# Reviewing a minibinder against a Mytilus short-chain dehydrogenase/reductase

The target is dehydrogenase/reductase SDR family member 11 from Mytilus, and the sequence used may be a single domain of it.

Target sequence: MKFFEVNVMALCLCTRESVKMMRANGVDDGHIININSLSGHRCGKAHFYSATKHAVTALTEGIRWELREINSHIKITSISPGLVKTNFAYTAVGEAAAEECYSTRQSLDPQDIANAIETVLSYPSHVQVSEMMIRPTEQVV

The site is an exposed strand edge with helices and loops on either side. A 66-residue minibinder meets it with its third strand and its helix.

Starting binder: MRLRPVLSRPDSSAARVVALVVDDGGKPRWVVLQFDEDALSLAVDVRDSLVSADFDVEIRELRAAS

Modelled complex:
């Protein structure tokens, strides 16, 4: 099964390279933000996807520990959204079909993710948002 | 210095990692947003929203070696 190899290993490698690049350039106030999922905090019917996202949750915390151990001030955050409406659906299936799909399900917009990122970045240097779970208000799980 | 893309053989399991430099109110900050391989459309839509909020965002697609 390649879910872990592609999604988990790539995350680790790119995190390592990002930290190296920041520190090599004298940047110690950088911020790594992993776009995770509610599936990283509860296991749903897509078991392998959920397992991959749980790995992102665990690695975000583990990398946070490593950053403190090397006396880095780089922050790392997991943002875990529920369903997000994307323009790909409108392009792939047409406006009418996409509107029908999203009108029958609770969903976030990409703007809500951007707002979450802004909020995370707004905290002062001594505050790290470690996890932010966001979902449509009326979504039960 | 820049993030180096990881060349991989083309397969469906390549991860998409977006490295961004985000300008937050005139003070550049090094921010890296990481999205899954299958989340490119989300990454593009999020980029567009951040640009609308006056962030200076650059999306790069990285593929993991497999």
């Amino acid at each position: 099964m390649k879910f872990f190899e592609v999604n988990v290993m790539a995350l680790c490698l790119c995190t390592r390279e990002s930290v190296k690049m920041m520190r090599a350039n004298g940047v110690d106030d950088g911020h790594i933000i992993n776009i995770n999922s509610l599936s990283g905090h509860r296991c749903g019917k897509a078991h392998f996807y959920s397992a991959t996202k749980h790995a992102v949750t665990a690695l975000t915390e583990g990398i946070r520990w490593e950053l403190r151990e090397i006396n880095s001030h780089i922050k790392i955050t997991s943002i875990s959204p529920g369903l997000v409406k994307t323009n790909f659906a409108y392009t792939a299936v047409g406006e009418a079909a996409a509107e029908e799909c999203y009108s029958t399900r609770q969903s976030l917009d990409p703007q809500d993710i951007a707002n979450a990122i802004e909020t995370v970045l707004s905290y002062p240097s001594h505050v790290q948002v470690s996890e932010m779970m966001i979902r449509p208000t009326e979504q039960v799980v | 210095m820049r993030l180096r893309p990881v060349l991989s053989r083309p397969d469906s399991s390549a991860a998409r990692v977006v490295a961004l430099v985000v300008d937050d109110g005139g003070k550049p900050r090094w921010v890296v947003l990481q999205f899954d391989e299958d989340a490119l459309s989300l990454a593009v839509d999020v980029r567009d929203s951040l640009v609308s909020a006056d962030f200076d965002v650059e999306i790069r697609e990285l593929r993991a070696a497999s």

Every structure and outcome here is a prediction, with no measured affinity behind it. Each design is made from the running best, initially the starting binder, and compared with it. Replaced residues always belong to the binder, and the partners they contact belong to the target.

## The helix and surrounding loops

The first design changes Ala53 to Ser, at a helix position that only grazes the target's Glu118. The binder ends up with about the same predicted binding, and the replacement is not kept. Ser53 hydrogen-bonds to Glu118, and in a shifted pose the binder's Lys27 forms a salt bridge with the target's Asp29. Such exposed polar contacts may barely repay the loss of surrounding water.

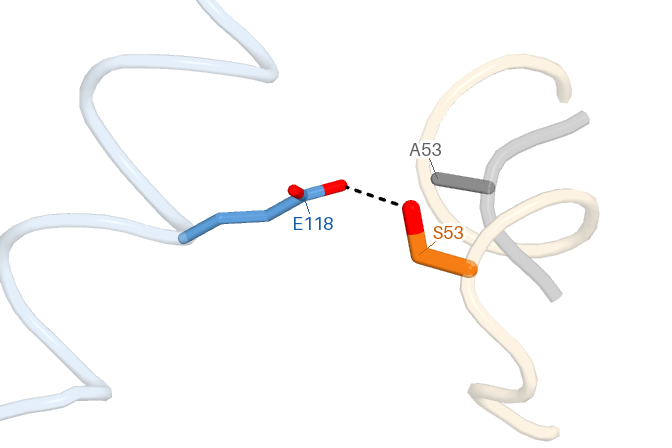
Ala53 to Ser beside the target's Glu118, with the old side chain gray, the new one orange and target residues blue. Here and below, any dashes link polar atoms that lie close in one sampled model; the description keeps to bonds found in a majority of the models.

Leu42 to Phe comes with Leu50 to Gly. Both sit in the helix, Leu42 against the target's Val84 and Thr86, and Leu50 against Ala114 and Ile117. The pair renders the modelled binder far less sticky, with no reliable placement on the target. The ring may crowd its site, while glycine removes a nonpolar side chain and tends to loosen helices; either could be responsible.

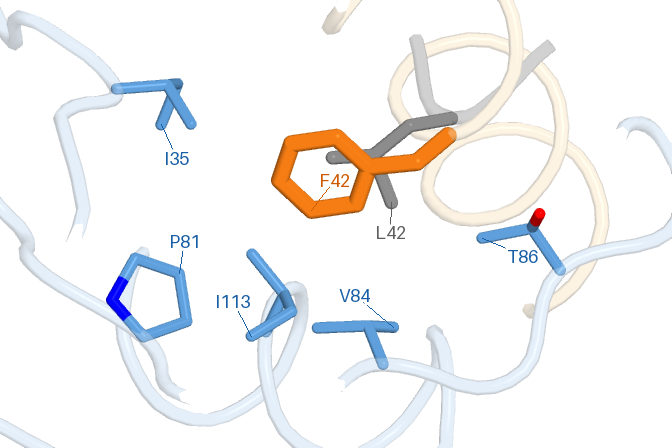
Leu42 to Phe among the target's Ile35, Pro81, Val84, Thr86 and Ile113.

Next come Ser13 to Glu and Phe35 to Trp, both in loops. Ser13 has no lasting partner, while Phe35 rests on the target's Ile35. Our model estimates that these replacements diminish binding. Glu13 finds no partner either, Trp35 still meets Ile35, and the shifted pose brings the binder's Val32 against the target's Ile32. These contacts do not explain the loss.

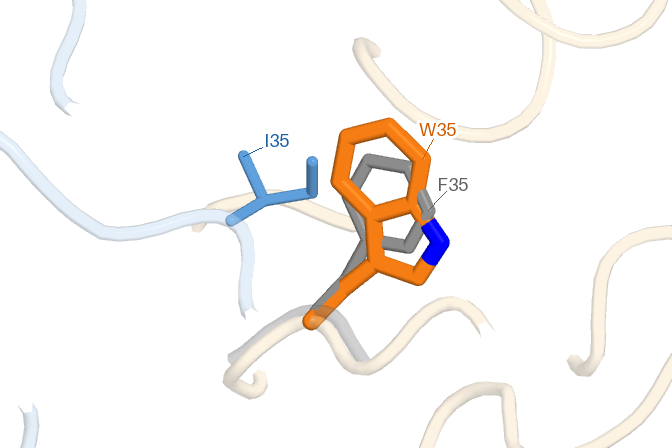
Phe35 to Trp beside the target's Ile35.

Arg29 to Gln is paired with Phe35 to Leu. Arg29, in the third strand, lies against the target's Leu121 and hydrogen-bonds to its backbone, while Phe35 touches Ile35. Here predicted binding ends up far worse, and the complex has no dependable structure. Both side chains shrink, which might weaken both ends of the strand, but their effects cannot be separated.

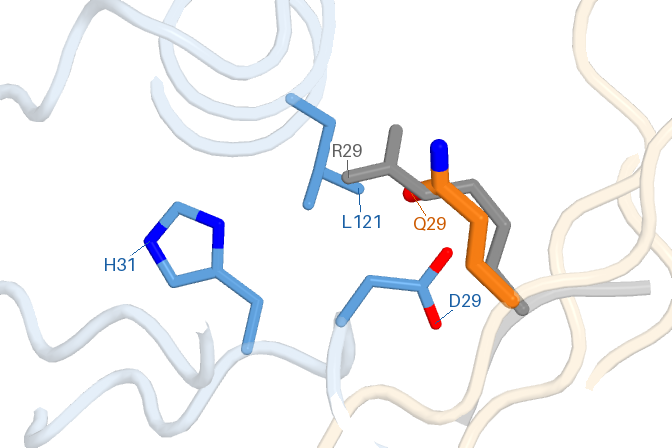
Arg29 to Gln near the target's Asp29, His31 and Leu121.

The next design combines Met1 to Val, at a terminus without a steady partner, and Val46 to Tyr, where the helix meets the target's Pro110 and Ile113. This leaves the binder far less sticky in the prediction, and its placement is uncertain. Tyrosine is the likelier cause, since a large ring could force closely packed surfaces apart, though it is not tested alone.

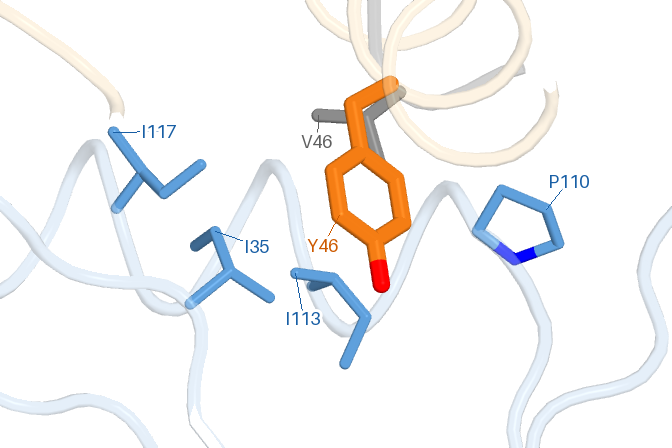
Val46 to Tyr among the target's Ile35, Pro110, Ile113 and Ile117.

Val46 to Ile changes the same contact with Pro110 and Ile113. The model estimates little change in binding, and the starting binder stays the running best. Ile46 keeps both partners, while a shift brings the binder's Glu37 to the target's Val6 and Asn7. The site seems to accept an extra carbon without rewarding it.

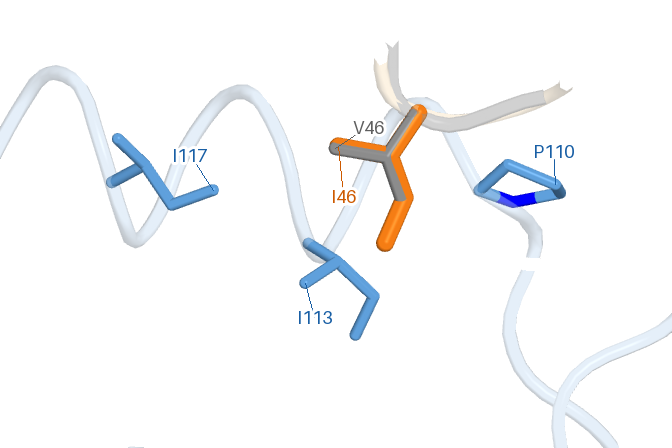
Val46 to Ile beside the target's Pro110, Ile113 and Ile117.

Ser13 to Leu puts a nonpolar side chain at a loop position with no steady contact. The binder is predicted to end up binding about as well as before, and Ser13 stays. The pose shifts and Leu13 touches the target's Glu5, a charged partner that probably offers little nonpolar burial.

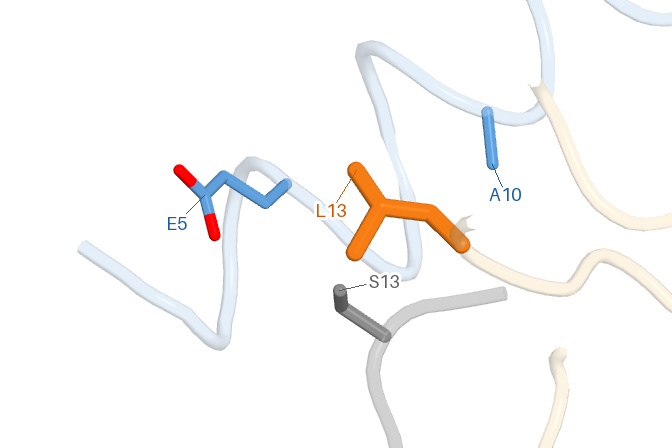
Ser13 to Leu near the target's Glu5 and Ala10, with the old binder overlaid on the new pose.

## The helix face and the contacts around Ala10 of the target

Asp45 to Glu and Ala53 to Arg lengthen two helix side chains. Asp45 touches the target's Asn87 and Pro110 and hydrogen-bonds to the Asn87 backbone; Ala53 hardly reaches Glu118. Together the replacements make the modelled binder stickier, and this design becomes the running best.

Glu45 keeps those contacts and adds Thr86. Arg53 lies across Ala114 and Asn115, hydrogen-bonds to Asn115 and the Gln111 backbone, and forms a salt bridge with Glu118. The binder's Ala15 also meets the target's Ala10. Arginine's reach and positive charge plausibly suit this polar rim, although the gain belongs to the pair.

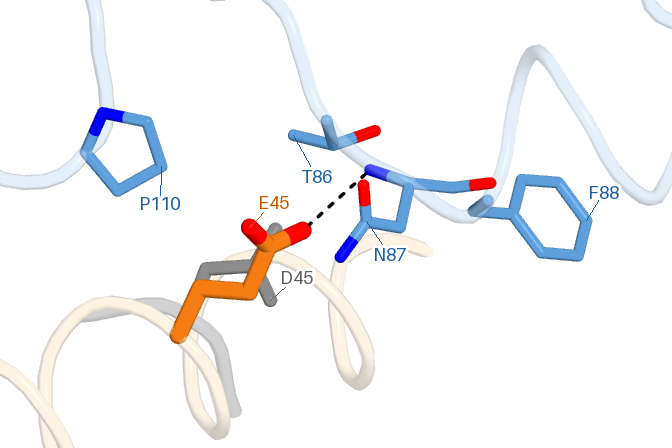
Asp45 to Glu beside the target's Thr86, Asn87, Phe88 and Pro110.

Leu50 to Lys comes with Leu62 to Tyr. Leu50 now rests on the target's Ala114, and Leu62, in the fourth strand, on Cys14. Our model estimates a large loss of binding. In the shifted pose Lys50 makes a backbone hydrogen bond with Gln111, and Tyr62 has no steady partner. The binder's Val17 leaves Cys14 and Arg53 loses its Gln111 bond, although the binder's Arg16 reaches Ala10 and Leu11. Disturbing nonpolar packing on both sides of the site probably outweighs the new contacts.

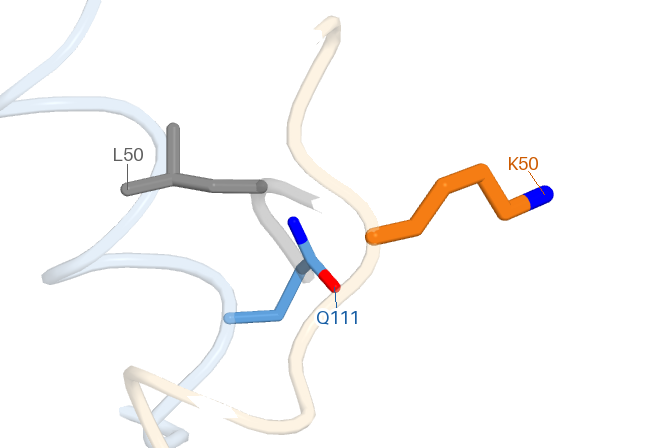
Leu50 to Lys near the target's Gln111, with the old binder overlaid on the new pose.

Ala15 to Tyr and Arg53 to Tyr follow. The loop residue Ala15 touches the target's Ala10, while Arg53 spans Gln111, Ala114, Asn115 and Glu118. With these, the binder ends up with worse predicted binding. Tyr15 still touches Ala10. Tyr53 hydrogen-bonds to Asn115 and lies against Glu118, but the salt bridge and the Gln111 bond are gone. Losing the positive charge may matter, though Tyr15 could contribute.

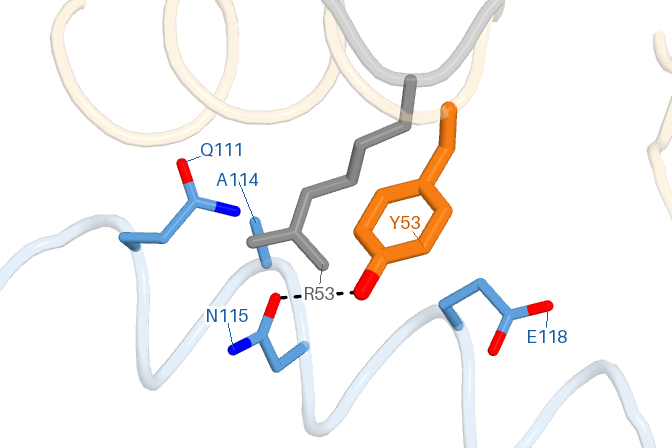
Arg53 to Tyr beside the target's Gln111, Ala114, Asn115 and Glu118.

Glu37 to Gln changes a loop residue touching the target's Val6, and Leu42 to Ala changes a helix residue now touching Val84, Thr86 and Pro110. The pair renders the binder less sticky in the model. Gln37 only brushes Asn7, Ala42 only brushes Thr86, and the binder's Val17 takes over from Ala15 against the target's Ala10. Alanine probably leaves a gap, but the loss could be shared.

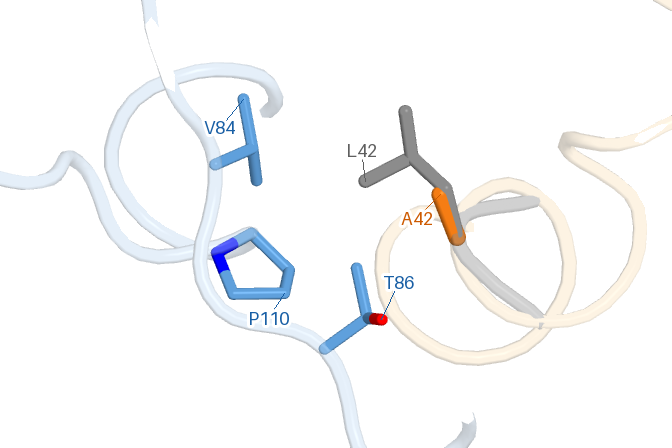
Leu42 to Ala beside the target's Val84, Thr86 and Pro110.

Ala64 to Ile enlarges a residue near the binder's end that has no regular partner. The model estimates essentially unchanged binding, and the replacement is not carried forward. Ile64 does reach the target's Ala10 and Leu13, but this peripheral contact may be too exposed to add much.

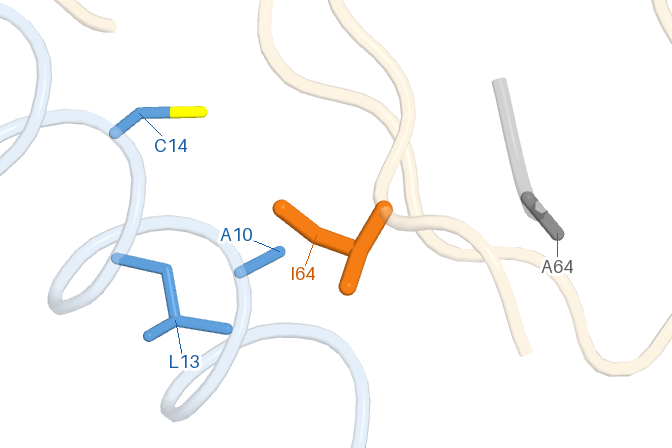
Ala64 to Ile near the target's Ala10, Leu13 and Cys14, with the old binder overlaid on the new pose.

Ser41 to Gly and Leu50 to Val alter helix residues resting on the target's Phe88 and Ala114, respectively. Predicted binding ends up far worse. Gly41 scarcely meets Phe88, though the binder's Leu40 now does, and Val50 still touches Ala114. The binder's Ala15 and Leu62 lose the target's Ala10 and Cys14. Both new residues are smaller and less favorable in a helix, which may unsettle this face.

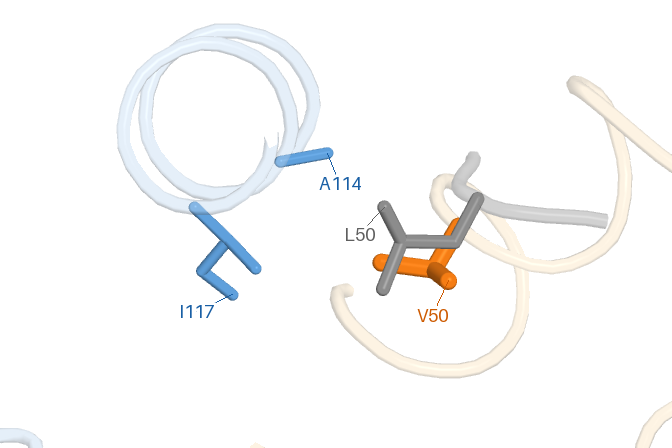
Leu50 to Val beside the target's Ala114 and Ile117.

Leu42 to Asn, on its own, changes the side chain against the target's Val84, Thr86 and Pro110. It makes the modelled binder far less sticky. Asn42 only skims Val84 and Thr86, and the binder's Ala15 and Val17 lose Ala10 and Cys14 across the site. The position appears to need a well-fitted nonpolar side chain, consistent with the designs containing alanine and phenylalanine there.

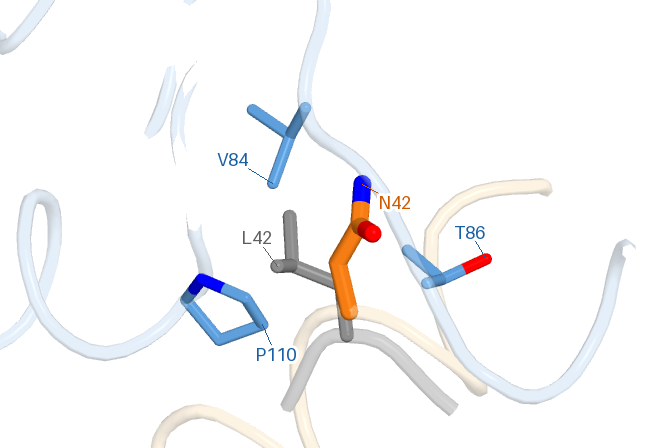
Leu42 to Asn beside the target's Val84, Thr86 and Pro110.

Arg9 to Met, at a loop position without a steady partner, accompanies Glu45 to Asp, at the helix contact with Thr86, Asn87 and Pro110. Our model estimates about the same binding, so neither is kept. The new methionine touches the target's Met9, Cys12 and Leu13 and makes a backbone hydrogen bond with its Arg16. Asp45 bonds to Asn87, while the binder's Leu42 and Val46 lose Pro110. Either acid may serve, or gains in the loop may hide a cost in the helix.

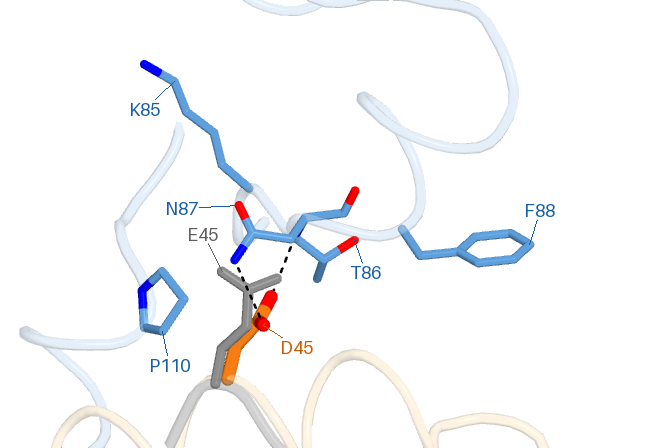
Glu45 to Asp near the target's Lys85, Thr86, Asn87, Phe88 and Pro110.

## The paired strand

Gln34 to Leu changes a third-strand residue that hydrogen-bonds to the target's Thr15 and Asn34 and pairs with the backbone of Ile33 and Ile35. The binder ends up with better predicted binding, and this design becomes the running best.

Leu34 rests against Ile35 without the old hydrogen bonds, and the pose shifts. The binder's Val17, Lys27 and Pro28 gain the target's Ala10, Val27 and Met21, respectively, while Ala15 leaves Ala10, Trp30 leaves Met22 and Arg29 loses its bond to Leu121. The strand appears to slide by one residue, passing the backbone pairing to Leu33. Because side chains alternate along a strand, this changes which surface each faces, and may give a better nonpolar fit.

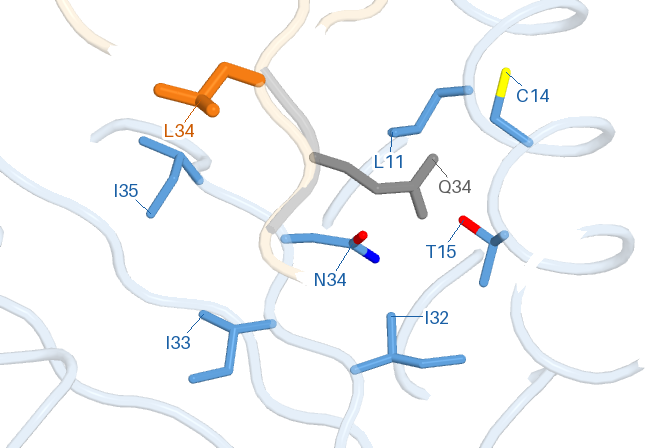
Gln34 to Leu near the target's Cys14, Thr15, Ile33, Asn34 and Ile35.

Ala15 to Pro, at a loop position now without a steady partner, comes with Trp30 to Val, where the strand now touches the target's Gly30, His31 and Leu121. The pair renders the binder stickier in the prediction and is carried into the running best. Pro15 just grazes Asn7, and Val30 keeps only Leu121. The contacts alone do not explain the gain; proline may stiffen the loop, and valine may suit the strand better.

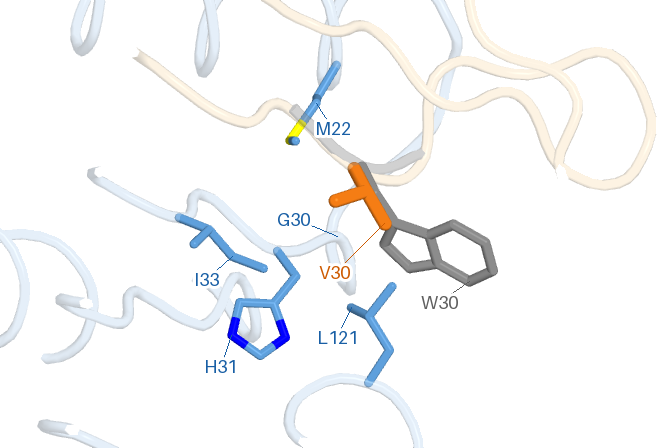
Trp30 to Val near the target's Gly30, His31, Ile33 and Leu121.

Leu33 to Val shortens a strand residue that touches the target's Cys14 and Thr15 and pairs with Ile33 and Ile35. The model estimates no real change in binding, and Leu33 stays. Val33 preserves the backbone pairing and meets Leu11 and Cys14, suggesting that either aliphatic side chain fits.

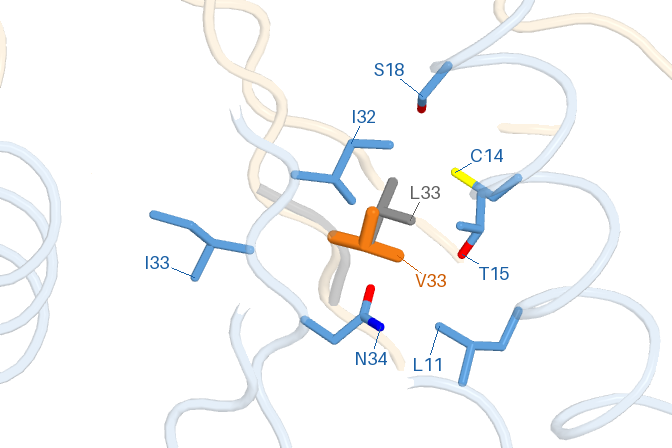
Leu33 to Val near the target's Leu11, Cys14, Thr15 and Ile33.

Val32 to Glu is combined with Asp36 to Phe. Val32 lies against the target's Ile33, Ile35 and Ile117, while Asp36, in the following loop, hydrogen-bonds to Tyr49 and forms a salt bridge with Lys53. The binder ends up with far worse predicted binding.

The strand appears to slide again: Glu32 takes over the pairing with Ile33 and Ile35 and hydrogen-bonds to Thr15 and Ser18. Phe36 hardly touches Lys53, and the binder's Val21, Lys27 and Pro28 lose their hold on Met21 and Val27. Turning a charge away from the isoleucines and losing the salt bridge could both be costly.

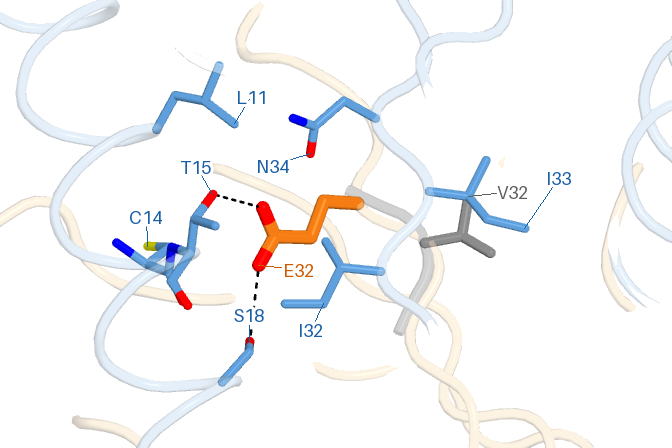
Val32 to Glu near the target's Cys14, Thr15, Ser18, Ile32 and Ile33.

## The whole interface

The overall best design carries Ala15 to Pro, Trp30 to Val, Gln34 to Leu, Asp45 to Glu and Ala53 to Arg. It is predicted to bind far better than the starting binder, with a confidently modelled interface.

Final binder: MRLRPVLSRPDSSAPRVVALVVDDGGKPRVVVLLFDEDALSLAVEVRDSLVSRDFDVEIRELRAAS

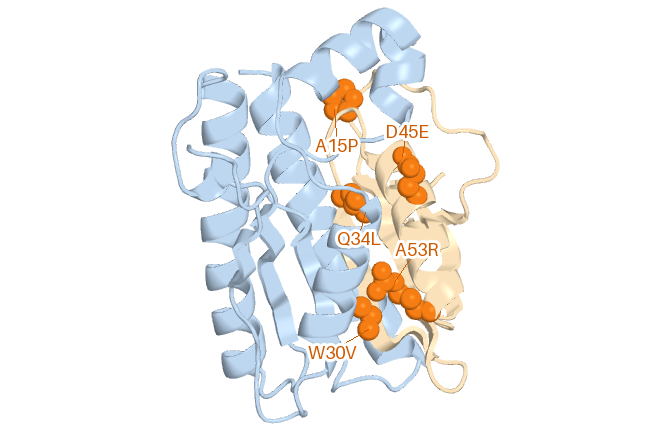
The whole final complex, with the target pale blue, the binder pale orange and side chains that differ from the start as orange spheres.

The predictions favor a nonpolar binder strand whose positions 29, 31 and 33 pair with the backbone of the target's His31, Ile33 and Ile35. The binder's Val30, Val32 and Leu34 cover the target's Leu121, Ile117, Ile33 and Ile35, and position 33 accepts leucine or valine against Cys14. The binder's Val17 and Leu62 add packing on Ala10 and Cys14.

On the binder's helix, they favor leucine at 42 against Thr86 and Pro110, valine or isoleucine at 46 against Pro110 and Ile113, and leucine at 50 against Ala114 and Ile117. Charges fit at the rim: Asp36 by the target's Lys53, an acid at 45 by Asn87, and Arg53 by Glu118.

The clearest thing to avoid is a small polar residue such as asparagine at binder position 42. Paired replacements also argue, less directly, against rings at 42 or 46, glycine in the helix, giving up Leu50, a charge at 32 and removal of the rim salt bridges. Extra nonpolar contacts from peripheral loops bring no clear predicted gain.